Side-chain replacements in a nanobody against a Cytophagales AraC family transcriptional regulator

Target sequence: MQSAPKNQPTRLYERYRQLIKAHLTDLVKGDAETMLDIEDFADQLCVHPTHLTNTVKAVTGTSACGVFQLEIGHVAKKLLTDRTRTVQEVAMQLDFEPSQFTKWFKRIYGITPKAFRQGQILKS

Starting nanobody (both chains are numbered sequentially, without an antibody scheme): EVQLVESGGGVVQPGGSLRLSCVASRISFEFYALAWYRQTPGNQRDWLATIEGEAEKFYADSVKGRFTVSRDNAKNTVYLQMNSLRPEDTALYYCRDVFNDYWGQGTLVTVSS

Predicted complex (target, then binder):
């Protein structure tokens, strides 16, 4: 069985997602110190930021920033399950000011990072 | 663009159940977070529940154990199952696409005898 070639919008989106994951891995390992922005990703993909944004919205229904925030959220939740790190340490690892991390996390998930961690303890 | 349409509101007796629906026009369901809120007159919207990613779910303490959020990817629909309803659950209920900051128009739930 031969797989069909992916169309160009799908390939651009997949490359974008891979760059996000690679960048977030670098942040967690300490190999990067600052969070990239959409313009940085567009430069790495050799496309205009508007084209990247339009492509991601067409493929996923979510903005390029929204996809990025979702992936940051997945990494943040994983880091919060590591009880050897404080919430402040998780925030700083991801290049957030700690108070901004709490506000951002709560906006997405409805609960604070501390409450999320506590919920992991109680989910037995 | 994302459009959210809530439905399923109505009048129900205390102790009763109701299921709300939020239809979202999206290409890929796994790439968004959808949250339920409610609002009484003169108050801010209160967060109730969020469903995100591969069906990870979060609940406010006020509804934990009574409300369940779920989704049906084939129908692009997120549900809020509300059980053991109380008069204080009377409110206008909204769904929200968290990342795109879109809100539906709301559906009214009235819990009264």
């Amino acid at each position: 069985m031969q797989s069909a070639p992916k169309n160009q919008p799908t390939r651009l989106y997949e490359r974008y997602r891979q760059l996000i994951k690679a960048h977030l891995t670098d942040l967690v390992k300490g190999d990067a110190e600052t969070m990239l922005d959409i313009e940085d990703f567009a430069d790495q993909l050799c496309v205009h930021p508007t084209h990247l944004t339009n492509t991601v919205k067409a493929v996923t229904g979510t903005s390029a920033c929204g996809v990025f925030q979702l992936e940051i959220g997945h990494v943040a939740k994983k880091l919060l399950t590591d009880r050897t790190r404080t919430v402040q340490e998780v925030a700083m690892q991801l290049d957030f000011e700690p108070s901004q991390f709490t506000k951002w996390f709560k906006r997405i998930y409805g609960i604070t990072p501390k409450a999320f961690r506590q919920g992991q303890i109680l989910k037995s | 663009e994302v459009q959210l349409v809530e439905s399923g509101g109505g009048v129900v007796q205390p102790g009763g159940s109701l299921r709300l629906s939020c239809v979202a026009s999206r290409i890929s369901f796994e790439f968004y977070a959808l949250a339920w809120y409610r609002q009484t007159p003169g108050n801010q919207r209160d967060w109730l529940a969020t469903i995100e990613g591969e069906a990870e779910k979060f609940y406010a303490d006020s509804v934990k154990g009574r409300f369940t959020v779920s989704r049906d990817n084939a129908k692009n629909t997120v549900y809020l199952q509300m059980n053991s309803l109380r008069p204080e659950d009377t409110a206008l209920y909204y769904c929200r696409d968290v990342f795109n900051d879109y809100w539906g128009q709301g559906t009214l739930v009235t819990v009264s005898s």

All structures here are computed, and every outcome rests on a predicted interface rather than a measured affinity.

1. The first step applies Arg26Thr/Phe99Arg to the starting nanobody, which is the current lead. Arg26, in CDR1, has no steady contact with the target, while Phe99, in CDR3, rests against the target's Gly66, Gln69, Leu70 and Ile108. The pair yields a binder predicted to grip the target far less firmly. The variant cannot be placed with confidence, so its contacts are unknown. A charge on that largely nonpolar patch is a plausible cause, though the two replacements cannot be separated.

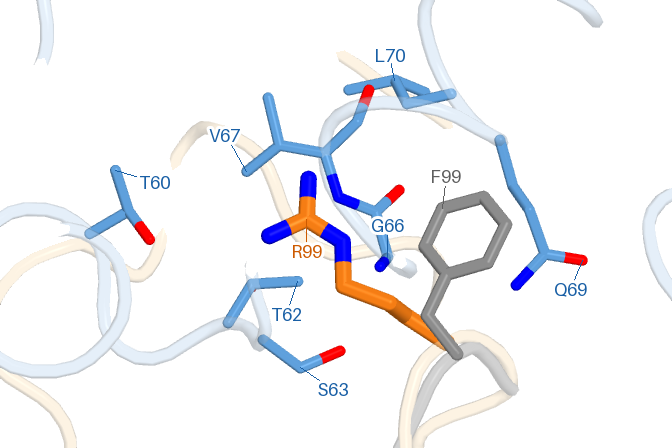
Phe99Arg, overlaid on the earlier pose near target residues Thr62, Gly66, Gln69 and Leu70, with the old side chain gray, the new one orange and the target's residues blue. In every panel, a dashed line is a polar contact in that particular model; some don't hold up in repeat predictions, and the text doesn't count them.

2. Thr50Lys/Phe58Leu alters CDR2, where Thr50 grazes the target's Ile108 and Tyr109, and Phe58 lies against its Tyr109 and Phe116. Of the current lead and this variant, the better predicted binder is the lead. No reliable pose emerges. Leucine gives up a flat ring among aromatic neighbours, and lysine brings a long, charged chain to a nonpolar surface; either could be costly.

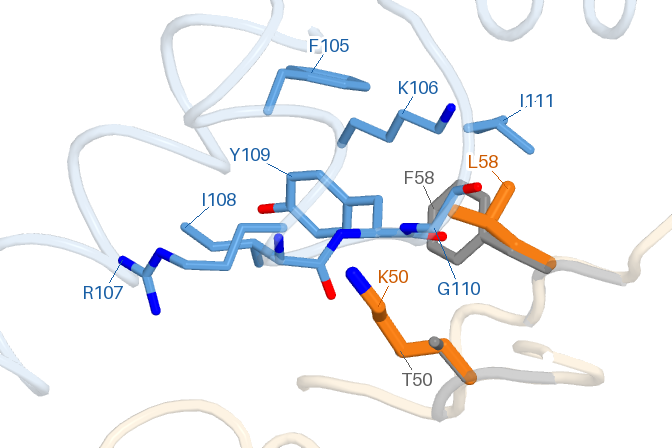
Thr50Lys/Phe58Leu, overlaid on the earlier pose near target residues Ile108, Tyr109, Gly110 and Ile111.

3. Tyr32Glu/Asn100Gln changes two lightly engaged residues. Tyr32, in CDR1, brushes the target's Thr62 and Leu70, and Asn100, in CDR3, just reaches the target loop from Gly61 to Ser63. If these replacements are made, the binder is expected to bind worse. Its position on the target is uncertain. A carboxylate may sit poorly beside the target's Leu70, or the longer amide may fit the loop less well.

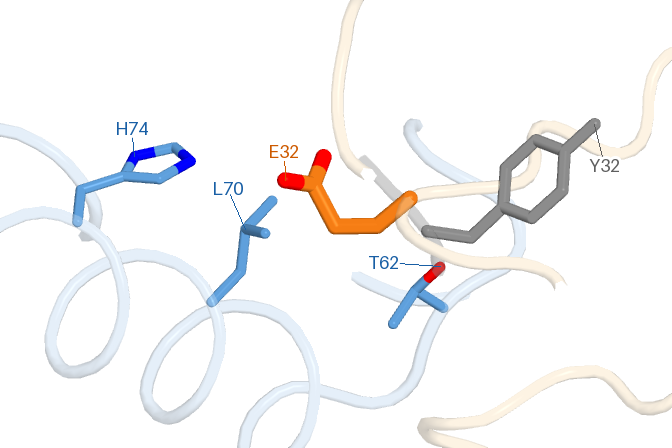
Tyr32Glu, overlaid on the earlier pose near target residues Thr62, Leu70 and His74.

4. Phe99Leu acts alone on the CDR3 ring that covers the target's Gly66, Gln69, Leu70 and Ile108. Bearing this replacement, the binder is predicted to bind more strongly, and it becomes the current lead. Leu99 keeps these partners except Gln69, and the binder's Thr50 now settles against the target's Tyr109. A smaller side chain that remains hydrophobic probably fills the patch while letting neighbouring residues seat more closely.

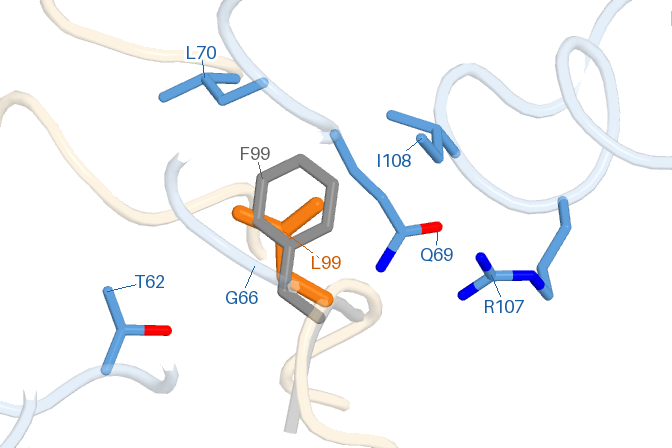
Phe99Leu with target residues Gly66, Gln69, Leu70 and Ile108.

5. Glu30Asp/Phe31Met falls in CDR1. Glu30 has only glancing contact with the target's Arg17 and Leu70, while Phe31 leans on its Tyr13 and Thr60. With the pair in place, the binder underperforms the current lead by a wide predicted margin. No dependable pose is found. Both replacements are chemically conservative, and there are no new contacts to explain the loss or assign it to either.

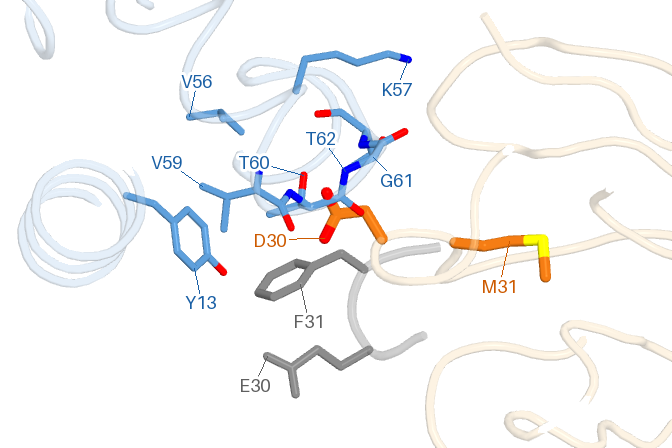
Glu30Asp/Phe31Met, overlaid on the earlier pose near target residues Tyr13, Val59, Thr60 and Thr62.

6. Tyr32Pro replaces a CDR1 ring that only skims the target's Leu70. The predicted verdict on binding is that it worsens. Pro32 meets Leu70 just as lightly. The binder's Asn100 gains a hydrogen bond to the backbone of the target's Gly61, but its Phe31 loses contact with the target's Tyr13. Proline restricts the backbone, and in this version of the loop it may hold the adjacent phenylalanine in a less useful position.

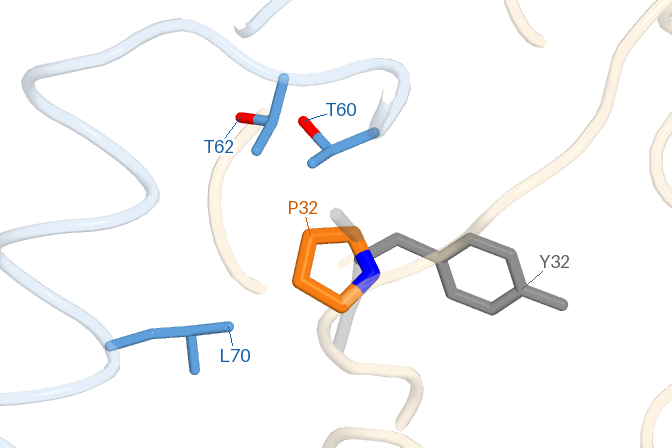
Tyr32Pro with target residues Thr60, Thr62 and Leu70, the earlier binder overlaid on the new pose.

7. Ala33Leu/Phe58Tyr enlarges one residue in CDR1 and one in CDR2. Ala33 scarcely reaches the target's Ile108, whereas Phe58 already sits against its Tyr109, Ile111 and Phe116. The pair yields a binder predicted to grip far more firmly, and this is the new current lead. Leu33 spans the target's Leu70, Ile108 and Tyr109, and Tyr58 keeps the old ring's partners. The binder's Thr50 and Asn100 gain hydrogen bonds to the target backbone at Tyr109 and Gly61, respectively, and its Leu99 reaches the target's Thr62. In exchange, the binder's Glu52 leaves the target's Tyr109, Glu56 stops packing against the target's Lys77, and Val98 loses a backbone hydrogen bond to the target's Arg107. Filling a hydrophobic gap with leucine is an appealing explanation, but the added hydroxyl may contribute too.

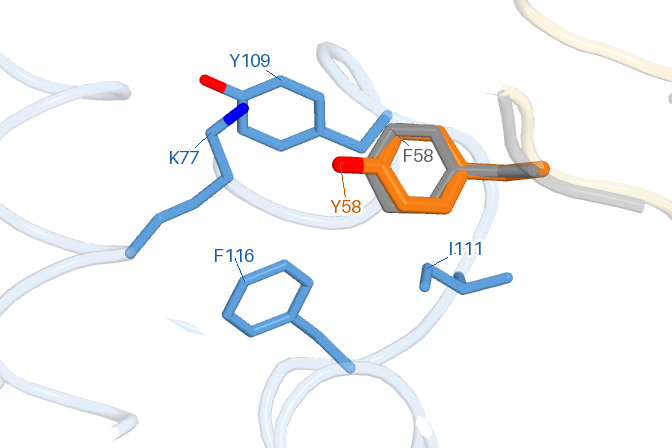
Phe58Tyr with target residues Lys77, Tyr109, Ile111 and Phe116.

8. Arg96Trp/Leu99Ser changes CDR3, where Arg96 grazes the target's Arg107 and Leu99 covers its Thr62, Gly66 and Leu70. Of the two designs, the current lead is by far the better predicted binder. The variant finds no trustworthy pose. Serine is probably too small and polar to stand in for leucine, although the bulky tryptophan could also disturb the loop.

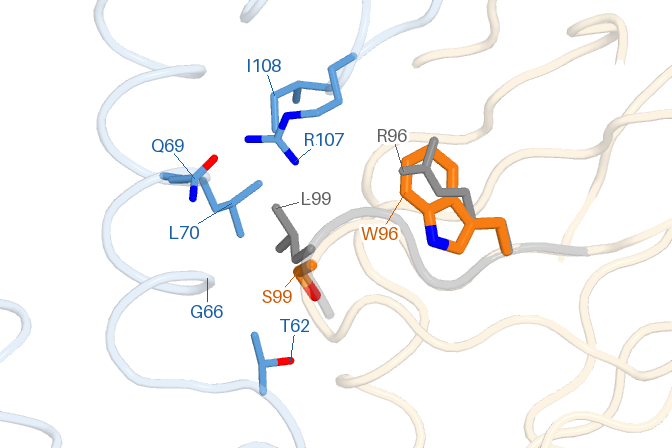
Arg96Trp/Leu99Ser, overlaid on the earlier pose near target residues Gly66, Leu70, Arg107 and Ile108.

9. Val98Leu/Asn100Ser also lies in CDR3. Val98 rests on the target's Ile108, while Asn100 contacts its Thr62 and hydrogen-bonds to its backbone at Gly61 and Ser63. If both replacements are made, the binder is expected to bind far worse, and the model cannot place it reliably. Serine may be too short to bridge the target loop, and leucine may crowd the space that valine occupies.

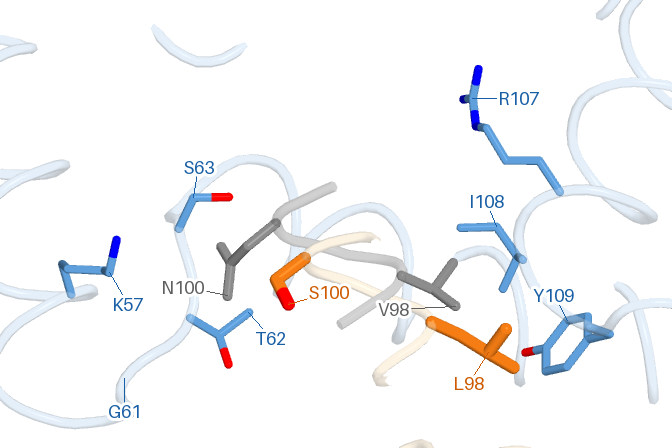
Val98Leu/Asn100Ser with target residues Gly61, Thr62, Ser63 and Ile108.

10. Val98Leu is now made by itself, at the CDR3 position facing the target's Ile108. Bearing it, the binder is predicted to bind much less strongly. Leu98 still touches Ile108, but the binder's Leu33 parts from the target's Leu70, and its Asn100 loses the hydrogen bond to the target's Gly61. The longer side chain seems to shift its neighbours without finding a new partner. This replacement could be enough to account for step 9, which leaves the effect of serine there unresolved.

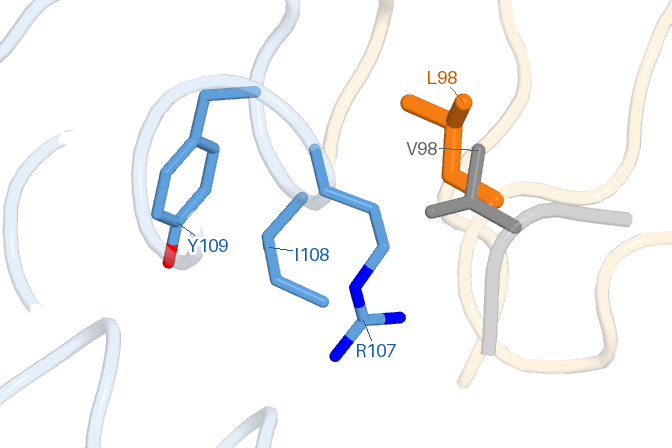
Val98Leu with target residues Arg107, Ile108 and Tyr109.

11. Phe31Tyr/Thr50Gln involves CDR1 and CDR2. Phe31 contacts the target's Tyr13, Arg17, Thr60 and Leu70, while Thr50 lies against the target's Tyr109 and hydrogen-bonds to its backbone. With the pair in place, the binder is predicted to fall far short of the current lead. Tyr31 forms hydrogen bonds to the target's Tyr13, Arg17 and Thr62 backbone, and rests on Thr60, Thr62, Val67 and Leu70. Gln50 stays against the target's Tyr109 but bonds to the Ile108 backbone instead. Meanwhile the binder's Leu33, Leu99 and Asn100 lose their links to the target's Tyr109, Leu70 and Gly61, respectively. The new polar contacts apparently do not repay this loosening of the centre.

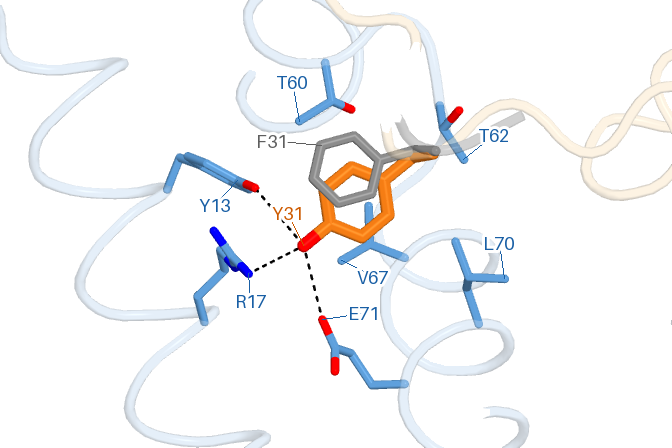
Phe31Tyr with target residues Tyr13, Arg17, Thr60, Thr62, Val67 and Leu70.

12. Glu52Gln/Asn100Gln changes two polar residues. Glu52, in CDR2, forms a salt bridge with the target's Lys77 and a hydrogen bond with its His74; Asn100 holds the target backbone at Gly61 and Ser63. In the prediction, binding worsens sharply. Gln52 only brushes the target's Leu70, Lys77 and Tyr109, and Gln100 bonds to its Lys57 instead of the loop. The binder's Phe31, Leu33 and Leu99 also lose the target's Arg17, Tyr109 and Thr62, respectively. Both the missing charge and the longer reach are likely liabilities.

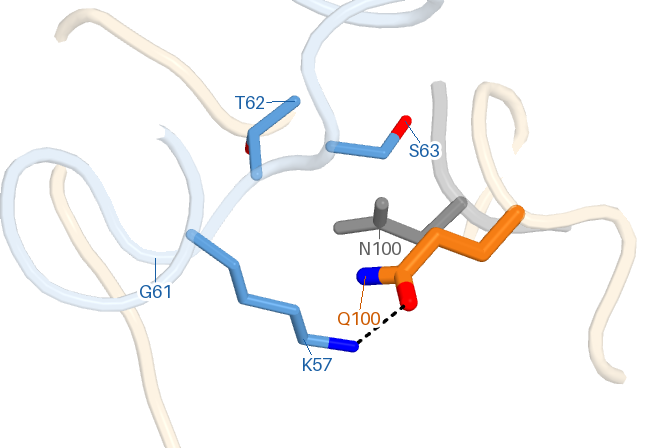
Asn100Gln with target residues Lys57, Gly61, Thr62 and Ser63.

13. Tyr58Phe/Leu99Phe restores two starting residues. Tyr58 sits against the target's Tyr109, Ile111 and Phe116, and Leu99 against its Thr62, Gly66 and Leu70. The pair yields a binder expected to grip less firmly than the current lead. Both rings keep those partners, Phe99 adds the target's Gln69 and Ile108, and the binder's Glu52 regains the target's Tyr109. However, the binder's Leu33 leaves the target's Leu70, and its Thr50 loses the bond to the target's Tyr109 backbone. As step 4 suggests, a ring at position 99 may hinder its neighbours, though the missing hydroxyl could matter as well.

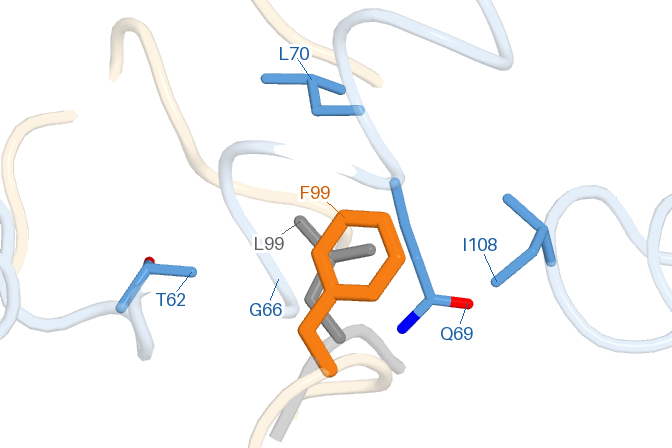
Leu99Phe with target residues Thr62, Gly66, Gln69, Leu70 and Ile108.

14. Glu52Ile replaces the CDR2 carboxylate that engages the target's His74 and Lys77. Between the current lead and this variant, the prediction favors the lead. Ile52 rests on the target's Tyr109 but can form neither polar interaction. The binder's Leu33 loses the target's Leu70 and Tyr109, and its Thr50 loses the backbone bond to the latter. The glutamate probably supplies charge complementarity and also helps keep this part of the binder aligned.

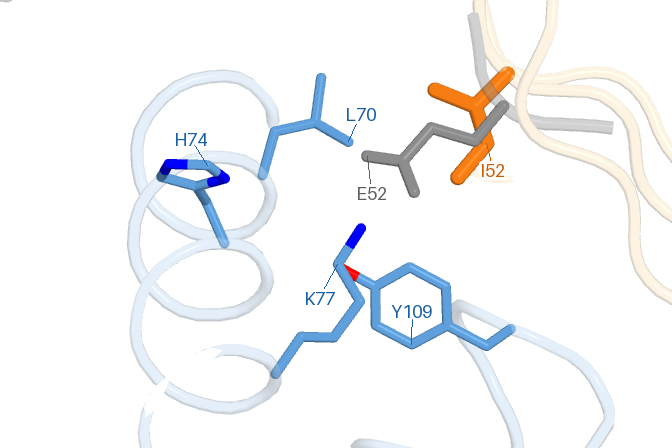
Glu52Ile with target residues Leu70, His74, Lys77 and Tyr109.

15. Asn100Phe puts a ring in place of the CDR3 amide that bonds to the target backbone at Gly61 and Ser63. If it is made, the binder is expected to bind far worse. Phe100 lies against the target's Lys57, Gly61 and Thr62. The binder's Glu52 picks up the target's Tyr109, while its Phe31 loses the target's Arg17. Exposed backbone groups need polar partners, and a phenyl ring most likely covers them without satisfying them.

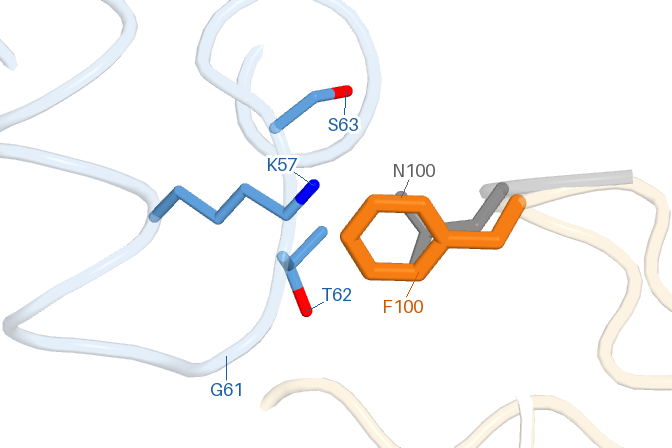
Asn100Phe with target residues Lys57, Gly61, Thr62 and Ser63.

16. Phe31Ile/Tyr32Pro alters adjacent CDR1 residues. Phe31 contacts the target's Tyr13, Arg17, Thr60 and Leu70, while Tyr32 has no steady partner. Bearing the pair, the binder is predicted to bind more strongly, and it becomes the current lead. Ile31 makes no lasting target contact, but Pro32 now rests on the target's Leu70, and the binder's Phe29 settles onto the target's Val59, Thr60 and Gly61. The loop appears to rearrange so that a different phenylalanine meets the target. Proline alone is unfavorable in step 6, so its value probably depends on the neighbouring isoleucine or on the replacements from step 7.

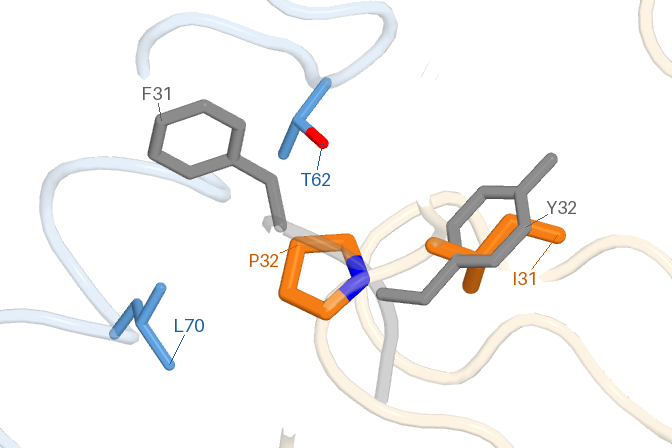
Phe31Ile/Tyr32Pro with target residues Thr62 and Leu70, the earlier binder overlaid on the new pose.

The best design overall is that of step 16, carrying Phe31Ile/Tyr32Pro/Ala33Leu/Phe58Tyr/Phe99Leu. Its interface is modelled with confidence, and it is predicted to bind far better than the starting nanobody.

Final sequence: EVQLVESGGGVVQPGGSLRLSCVASRISFEIPLLAWYRQTPGNQRDWLATIEGEAEKYYADSVKGRFTVSRDNAKNTVYLQMNSLRPEDTALYYCRDVLNDYWGQGTLVTVSS

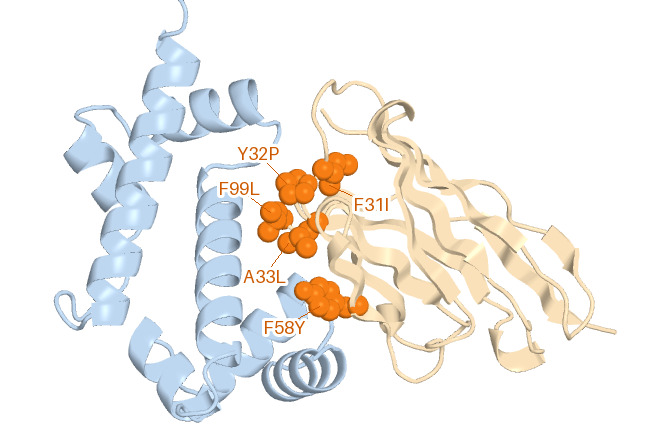
The whole final complex, with the target pale blue, the binder pale orange and the side chains that differ from the start as orange spheres.

The predictions favor a binder that covers the target's helical Leu70, Ile108 and Tyr109 with moderately sized hydrophobic side chains: leucine at binder positions 33 and 99, and valine at 98. Beside these, the binder's Tyr58 and framework Trp47 present aromatic rings to the target surface formed by Tyr109, Gly110, Ile111 and Phe116. In CDR1, the combination of Ile31 and Pro32 is favored, with proline on the target's Leu70 and the binder's Phe29 on the stretch from Val59 to Gly61.

The favored polar contacts depend on charge and reach. The binder's Glu52 and Glu56 pair with the target's Lys77, to which Tyr58 also hydrogen-bonds, and Glu52 engages the target's His74. Short polar side chains suit the target's backbone, with the binder's Thr50 at Tyr109 and its Asn100 at Gly61 and Ser63.

The predictions argue most directly against leucine at binder position 98, phenylalanine at 99 or 100, and isoleucine in place of the acid at 52. Charged or small polar residues at 99, and longer polar ones at 50 or 100, also look unfavorable, though they appear only in paired replacements. A new contact is seldom favored when it loosens the hydrophobic centre or the backbone hydrogen bonds around it.